# Nanobody swaps against a Photobacterium spermine/spermidine acetyltransferase

The target is spermine/spermidine acetyltransferase from Photobacterium.

Target sequence: MDQIITLDVAKKEDVQAVYQLEKRLFGDHCYPAFFIRQAYDCWPAGLFVARKVGEVVGYVLCAPQFTNEASVASEGWILALAVDSSVQGKGVGRQLMQAAMERLSGCEKLWLTVHPNNYAKKLYQQLGFIDVEQENDYFGLDQPRVKMLYVAG

Starting nanobody, numbered sequentially along the chain: EVQLVESGGGLVKPGGSLRLSCAASGFTISDYTLAWFRQAPGKEREFVSAIPVDGSTYYADSVKGRFTISRDNAKNSLYLQMNSLRAEDTAVYYCAAERAWNWDRPPLYWGQGTLVTVSS

Predicted starting complex, target first:
């Protein structure tokens, strides 16, 4: 019997659990705790968590992008997706992405960046994202990113 | 201390085969995605192959059909069987481990690398 994975919009008490997951998954490259809290405060409906038996095992963060011309954002970003390898094969990454994309369903365009060698790109491609450009030093030396775009409609 | 140590590199003629090994110590690999990367002289490090916890396998297009990744959790080890080697496969090969399903950030652990040279 498969253990049940549930998805929820994050609550304030989930902020620490997301940070602990970040530390476990990424070590010295994790996002700092203050960023997770600020993301929750700024975009509370854009932070989703996946739980297995009450434990947070994945999350997605999304946010609208404002432009000079619009009072309502026409573009949005998937800023982070992280899933513990121990729950791979249960569709958790896809479900989190779908939740974020639905939250941003009012946007004309959705953006993300991904490491060019990240095999999760296949998931993003299956969801309709396409490569737009690659920047070889996006986050500094040896930290390239591919910028991917989804066009609604 | 966490370490990944590659072995099995060497000089081989085109069309030949090599088997690389990567031994992990200081952690158990069972909850990690494992991968091979390579870096040819003067070039950027590139993805070769990955094997997540569920045993699925992923390959760069340039090595599909020629290379086979495997893992042995009981021996805490990762392997790369390289067949039909070509001159363009010449590189230092690195093993890497990441706890996250998706490689969004640099891997948690890297090995020191093992040199593979394919030449007549």
């Amino acid at each position: 019997m498969d253990q049940i994975i549930t998805l929820d919009v994050a609550k304030k008490e989930d902020v620490q659990a997301v940070y602990q997951l970040e530390k476990r998954l990424f070590g010295d490259h994790c996002y700092p705790a203050f960023f997770i809290r600020q993301a929750y405060d700024c975009w509370p409906a854009g932070l989703f968590v996946a739980r297995k038996v009450g434990e947070v095992v994945g999350y997605v963060l999304c946010a609208p992008q404002f432009t000079n011309e619009a009072s309502v954002a026409s573009e949005g970003w998937i800023l982070a997706l992280a899933v513990d390898s121990s729950v791979q094969g249960k569709g958790v990454g896809r479900q989190l992405m779908q939740a974020a994309m639905e939250r941003l369903s009012g946007c004309e365009k959705l953006w993300l960046t991904v490491h060019p060698n990240n095999y999760a790109k296949k998931l993003y491609q299956q969801l309709g994202f396409i490569d737009v450009e690659q920047e070889n030093d996006y986050f500094g030396l040896d930290q390239p990113r591919v910028k991917m775009l989804y066009v609604a409609g | 201390e966490v370490q990944l140590v590659e072995s099995g590199g060497g000089l081989v003629k085109p069309g030949g085969s090599l088997r690389l090994s990567c031994a992990a110590s200081g952690f158990t690999i069972s909850d990690y995605t494992l991968a091979w990367f390579r870096q040819a002289p003067g070039k950027e490090r590139e993805f070769v192959s990955a094997i997540p916890v569920d045993g699925s396998t992923y390959y760069a297009d340039s090595v599909k059909g020629r290379f086979t990744i495997s893992r042995d959790n009981a021996k805490n080890s990762l392997y790369l069987q390289m067949n039909s080697l070509r001159a363009e496969d010449t590189a230092v090969y690195y093993c890497a481990a990441e706890r996250a399903w998706n490689w969004d950030r640099p891997p948690l652990y890297w090995g020191q690398g093992t040199l593979v040279t394919v030449s007549s």

All structures and binding outcomes here are computed predictions, with no experimental measurements behind them.

## R105I

In the starting nanobody, the first working design, CDR3 residue Arg105 forms a salt bridge with target Glu22, hydrogen-bonds to the His29 backbone and lies against Phe26 and Tyr31. The R105I mutant is predicted to underperform the working design by a wide margin. It yields no reliable binding pose and is dropped. Isoleucine lacks arginine's charge, reach and side-chain hydrogen bonding, which this patch probably requires.

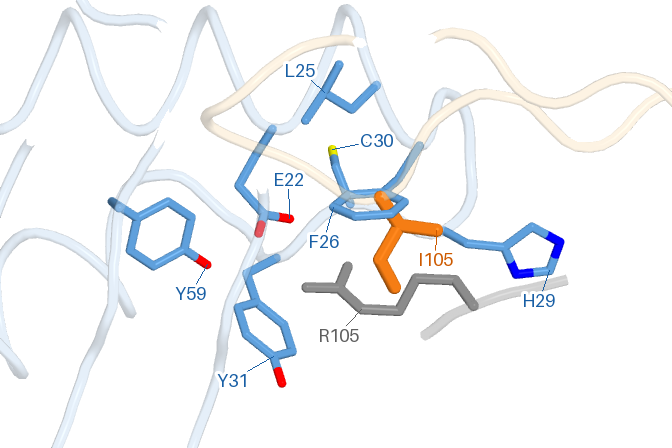
R105I overlaid on the earlier pose, with the old side chain gray, the new one orange and target residues, including Glu22, Phe26, His29 and Tyr31, blue. Only one of the repeated predictions is pictured each time, with dashes for its possible hydrogen bonds; only those that persist from model to model count as bonds in the text.

## P52F/W101I

Pro52 in CDR2 touches target Gln88 and Tyr119. Trp101 in CDR3 contacts target Val83, Gln88, Ala120 and Leu123, while its backbone bonds to Val83, Ser85 and Tyr119. Predicted binding is stronger for P52F/W101I, which becomes the working design.

Phe52 keeps proline's partners. Ile101 retains the backbone pairing with target Val83 and rests against Val83, Ser85 and Gln88, while binder Thr33 loses its hold on target Tyr119. The aromatic ring may cover its partners better, or isoleucine may fit more easily than tryptophan, but neither swap is tested alone.

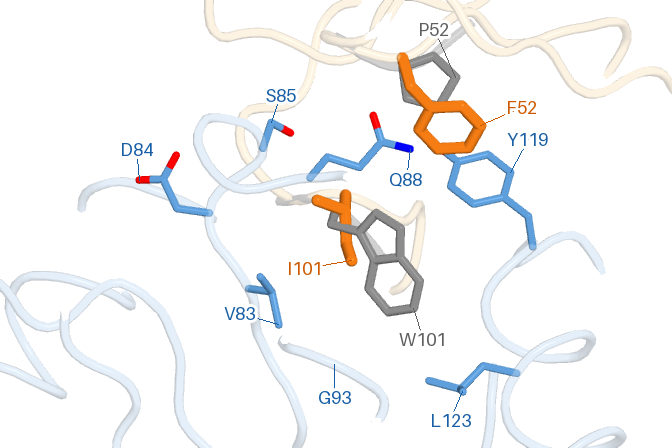
P52F/W101I with target Val83, Ser85, Gln88 and Tyr119.

## A100V

Ala100 in CDR3 sits against target Leu25 and Phe26, and its backbone bonds to Ser85. With A100V in place, modelled binding falls sharply. No dependable pose emerges, suggesting that a branched side chain crowds this hydrophobic spot. Alanine stays.

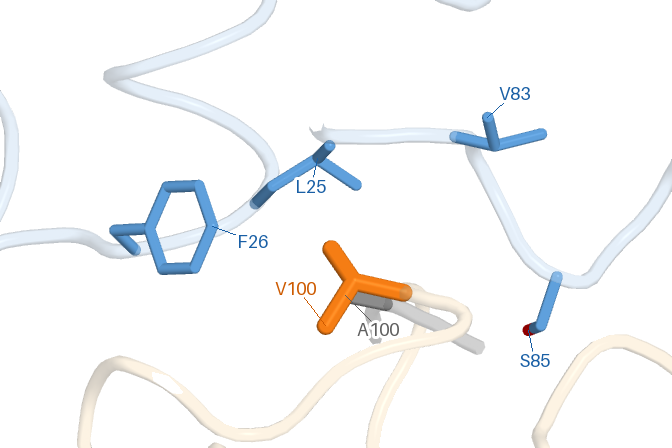
A100V with target Leu25, Phe26, Val83 and Ser85.

## N102D

In the working design, CDR3 residue Asn102 hydrogen-bonds to target Asn118 and contacts both it and Ala120. The computed effect of N102D on binding is strongly unfavorable, and the swap is set aside. Asp102 only grazes target Leu81, Asn118 and Tyr124, and binder Asp54 and Arg105 each lose a hydrogen bond. In this loop arrangement, the new charge may lack partners to compensate for shedding water.

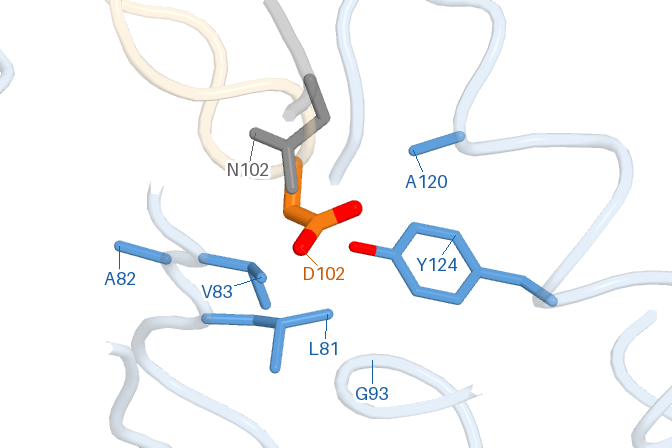
N102D, with the earlier binder overlaid on the new pose, near target Leu81, Ala120 and Tyr124.

## E98F

Glu98 in CDR3 makes only glancing contact with target Ser85. E98F is predicted to strengthen the interaction and joins the working design. Phe98 is just as marginal at the interface. Elsewhere, binder Asp31 gains a hydrogen bond to target Ser85 as binder Thr33 and Ala100 lose theirs, and binder Arg105 settles against target His29. Direct contacts do not explain the gain, which may reflect a change in loop shape.

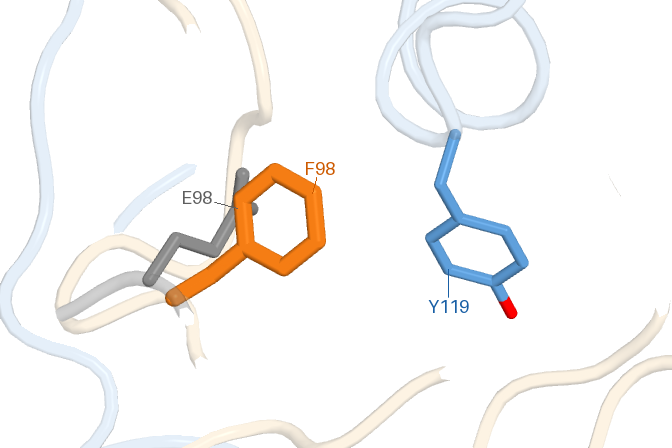
E98F with target Tyr119.

## W103M/P106M

In CDR3, Trp103 lies against target Asn118 and Tyr119, with a backbone bond to Asn118, and Pro106 touches target His29. The binder bearing W103M/P106M does far worse than the working design in the predictions and is discarded.

Met103 reaches target Ile78, Ala80, Leu81 and Tyr124, whereas Met106 finds no lasting partner. Replacing two rings with flexible chains may reshape the loop at a cost the new contacts cannot repay, though the two effects cannot be separated.

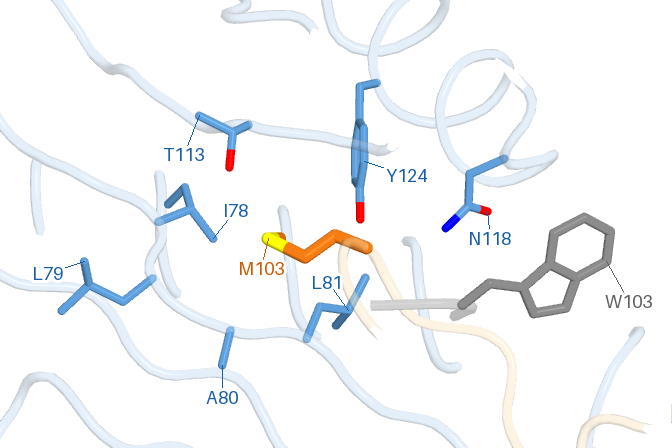
W103M, with the earlier binder overlaid on the new pose, near target Ile78, Ala80, Leu81 and Tyr124.

## L108V

Leu108 in CDR3 covers target Leu25 and Phe26. Expected binding strength for L108V is lower than for the working design, so leucine remains. Val108 merely brushes target Leu25. The shorter side chain probably cannot span the hydrophobic pair, and new hydrogen bonds to target Ser85 elsewhere do not compensate.

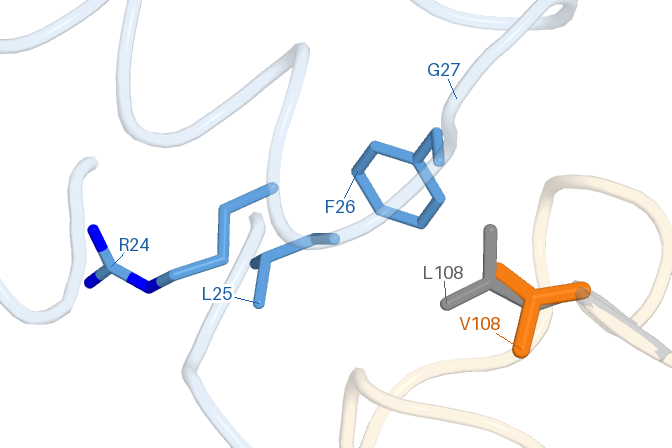
L108V with target Leu25 and Phe26.

## R105G

Binder Arg105 still pairs with target Glu22, bonds to the His29 backbone and contacts Phe26, His29 and Tyr31. With R105G in place, predicted binding drops steeply. The mutant cannot be placed reliably on the target, and arginine is retained. Together with R105I, this suggests that neither hydrophobic bulk nor flexibility replaces the long, positive side chain.

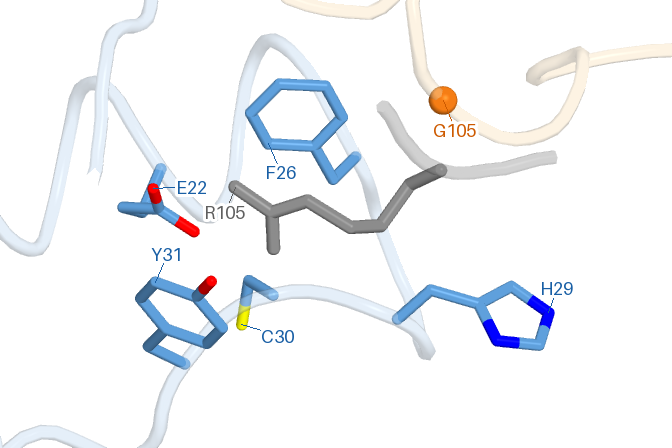
R105G overlaid on the earlier pose, near target Glu22, Phe26, His29 and Tyr31.

## N102D alongside Phe98

Now that the working design carries Phe98, its Asn102 hydrogen-bonds to the backbone of target Leu81 and Val83. The predicted effect of N102D on binding is favorable, and the swap is carried forward.

Asp102 rests against target Asn118, and binder Trp103 gains a hydrogen bond to the target's Asn117 backbone. E98F is the only sequence difference from the earlier N102D mutant, so it apparently alters how the loop accommodates aspartate.

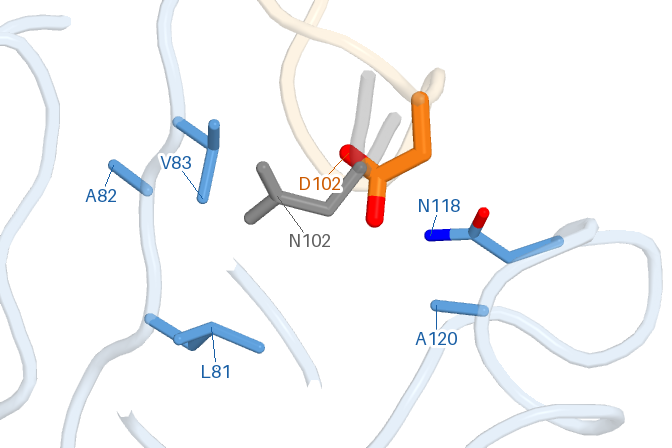
N102D with target Leu81, Val83, Asn118 and Ala120.

## L108D

Binder Leu108 continues to lie across target Leu25 and Phe26. L108D greatly weakens the modelled interaction and is rejected. No trustworthy pose is found, plausibly because a carboxylate is costly to bury against two nonpolar side chains.

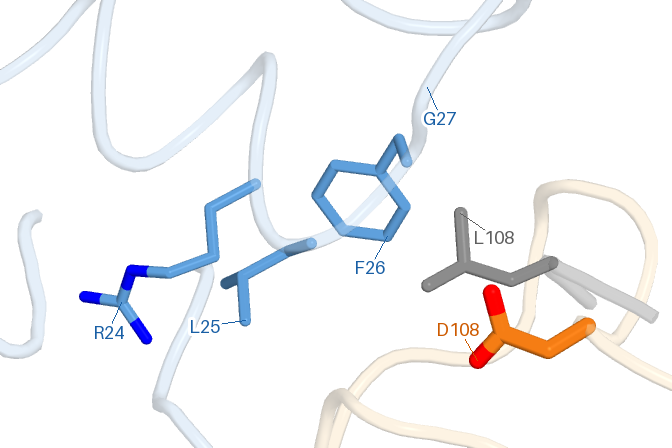
L108D with target Arg24, Leu25 and Phe26.

## P106S

Binder Pro106 rests against target His29. The P106S mutant is predicted to fall far short of the working design, which keeps proline. Ser106 touches target Phe26 instead, and contacts shift as far away as CDR1, CDR2 and the framework. Proline's constrained backbone may help hold CDR3, and thereby the whole binder, in position.

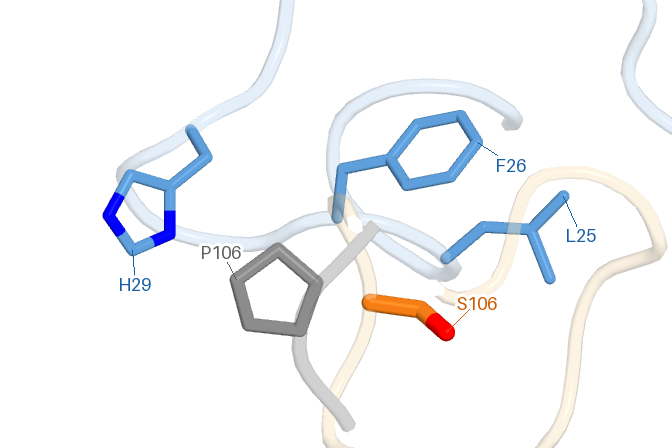
P106S with target Leu25, Phe26 and His29.

## A100M

The methyl group of binder Ala100 meets target Leu25 and Phe26. Computed binding for A100M is much weaker than for the working design, and the swap is dropped. Met100 adds contacts with target Ala82 and Val83, but binder Ile101 loses its backbone pairing with Val83. As with valine, the likely problem is too much bulk for the space.

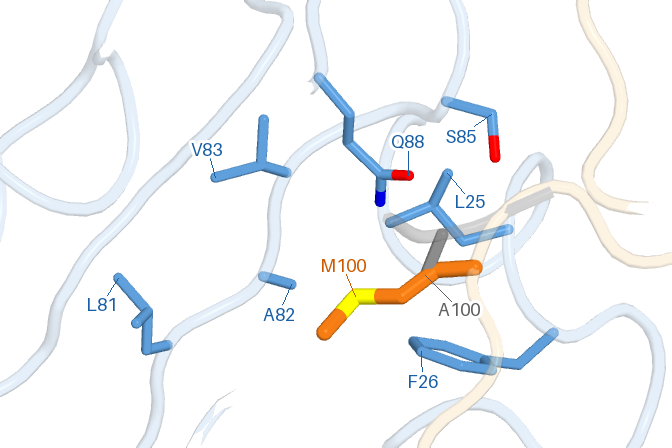
A100M with target Leu25, Phe26, Ala82 and Val83.

## D54N

Asp54 in CDR2 lies against target Gln88 and hydrogen-bonds to it through both backbone and side chain. With D54N in place, predicted binding stays about level, and the working design is unchanged. Asn54 keeps only the side-chain bond, suggesting that a polar group suffices here without a negative charge.

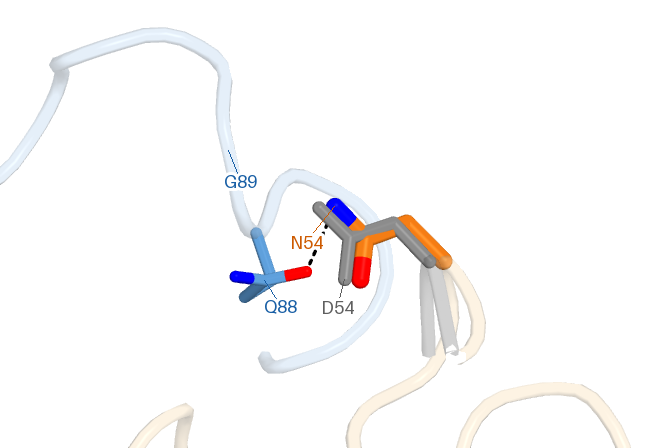
D54N with target Gln88 and Gly89.

## L108F

This swap puts an aromatic ring in place of binder Leu108, which touches target Leu25 and Phe26. The expected effect of L108F on binding is unfavorable, so it is not kept. Phe108 retains both partners and adds target Gly27. The contacts alone do not explain the loss, although a flat ring may fit less well than leucine.

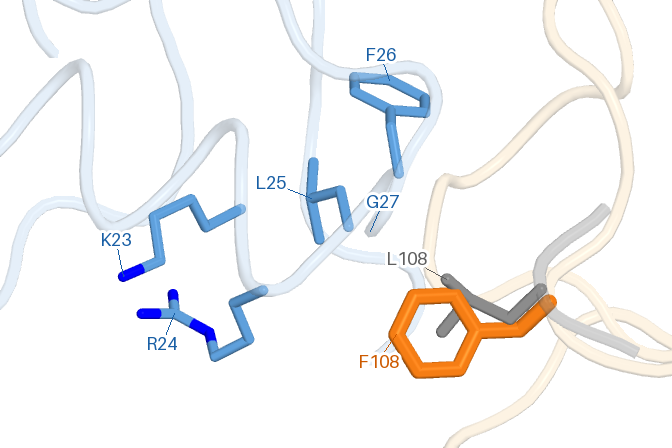
L108F with target Leu25, Phe26 and Gly27.

## T33A

Thr33 in CDR1 now only skims target Ser85. T33A is predicted to weaken the interaction, and threonine stays. Ala33 makes similarly faint contact, but binder Asp102 and Trp103 lose their packing against target Asn118, and the bond to target Asn117 disappears. Threonine may therefore support CDR3 indirectly.

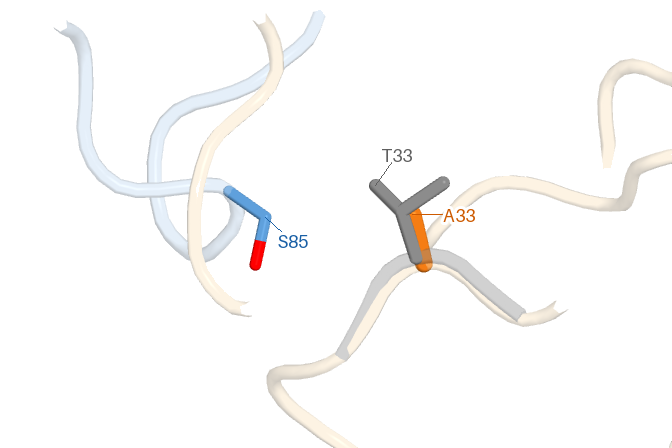
T33A with target Ser85.

## The final design and the target's preferences

The best design carries P52F/E98F/W101I/N102D. It is predicted to bind far better than the starting nanobody, with a confidently modelled interface.

Final sequence: EVQLVESGGGLVKPGGSLRLSCAASGFTISDYTLAWFRQAPGKEREFVSAIFVDGSTYYADSVKGRFTISRDNAKNSLYLQMNSLRAEDTAVYYCAAFRAIDWDRPPLYWGQGTLVTVSS

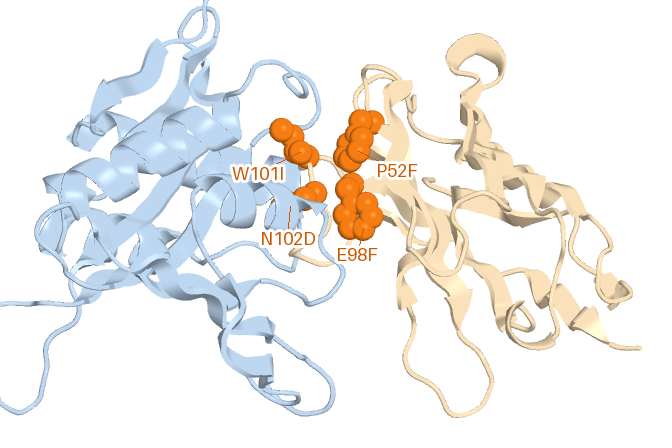
The final complex, with the target pale blue, the binder pale orange and the P52F/E98F/W101I/N102D side chains as orange spheres.

The predictions favor an interface carried mainly by CDR3. Around target Glu22, Leu25, Phe26 and His29, they favor a long, positive arginine at binder position 105, a rigid proline at 106, a small alanine at 100 and a medium-sized aliphatic leucine at 108. Binder Arg99 and Asp104 form salt bridges with target Asp84 and Arg145, respectively, though neither is varied.

Toward target Val83, Gln88 and Tyr119, the binder's aromatic Phe52 and aliphatic Ile101 are favored as a pair, while position 54 accepts aspartate or asparagine. Binder Asp102 and Trp103 meet target Asn118, with aspartate favored only once Phe98 is present. Binder Phe98 and Thr33 seem to help despite little direct contact.

The predictions argue against removing Arg105 or Pro106, enlarging Ala100, or making position 108 shorter, aromatic or acidic. Extra contacts alone do not ensure better predicted binding, particularly when they disturb the loop's existing fit.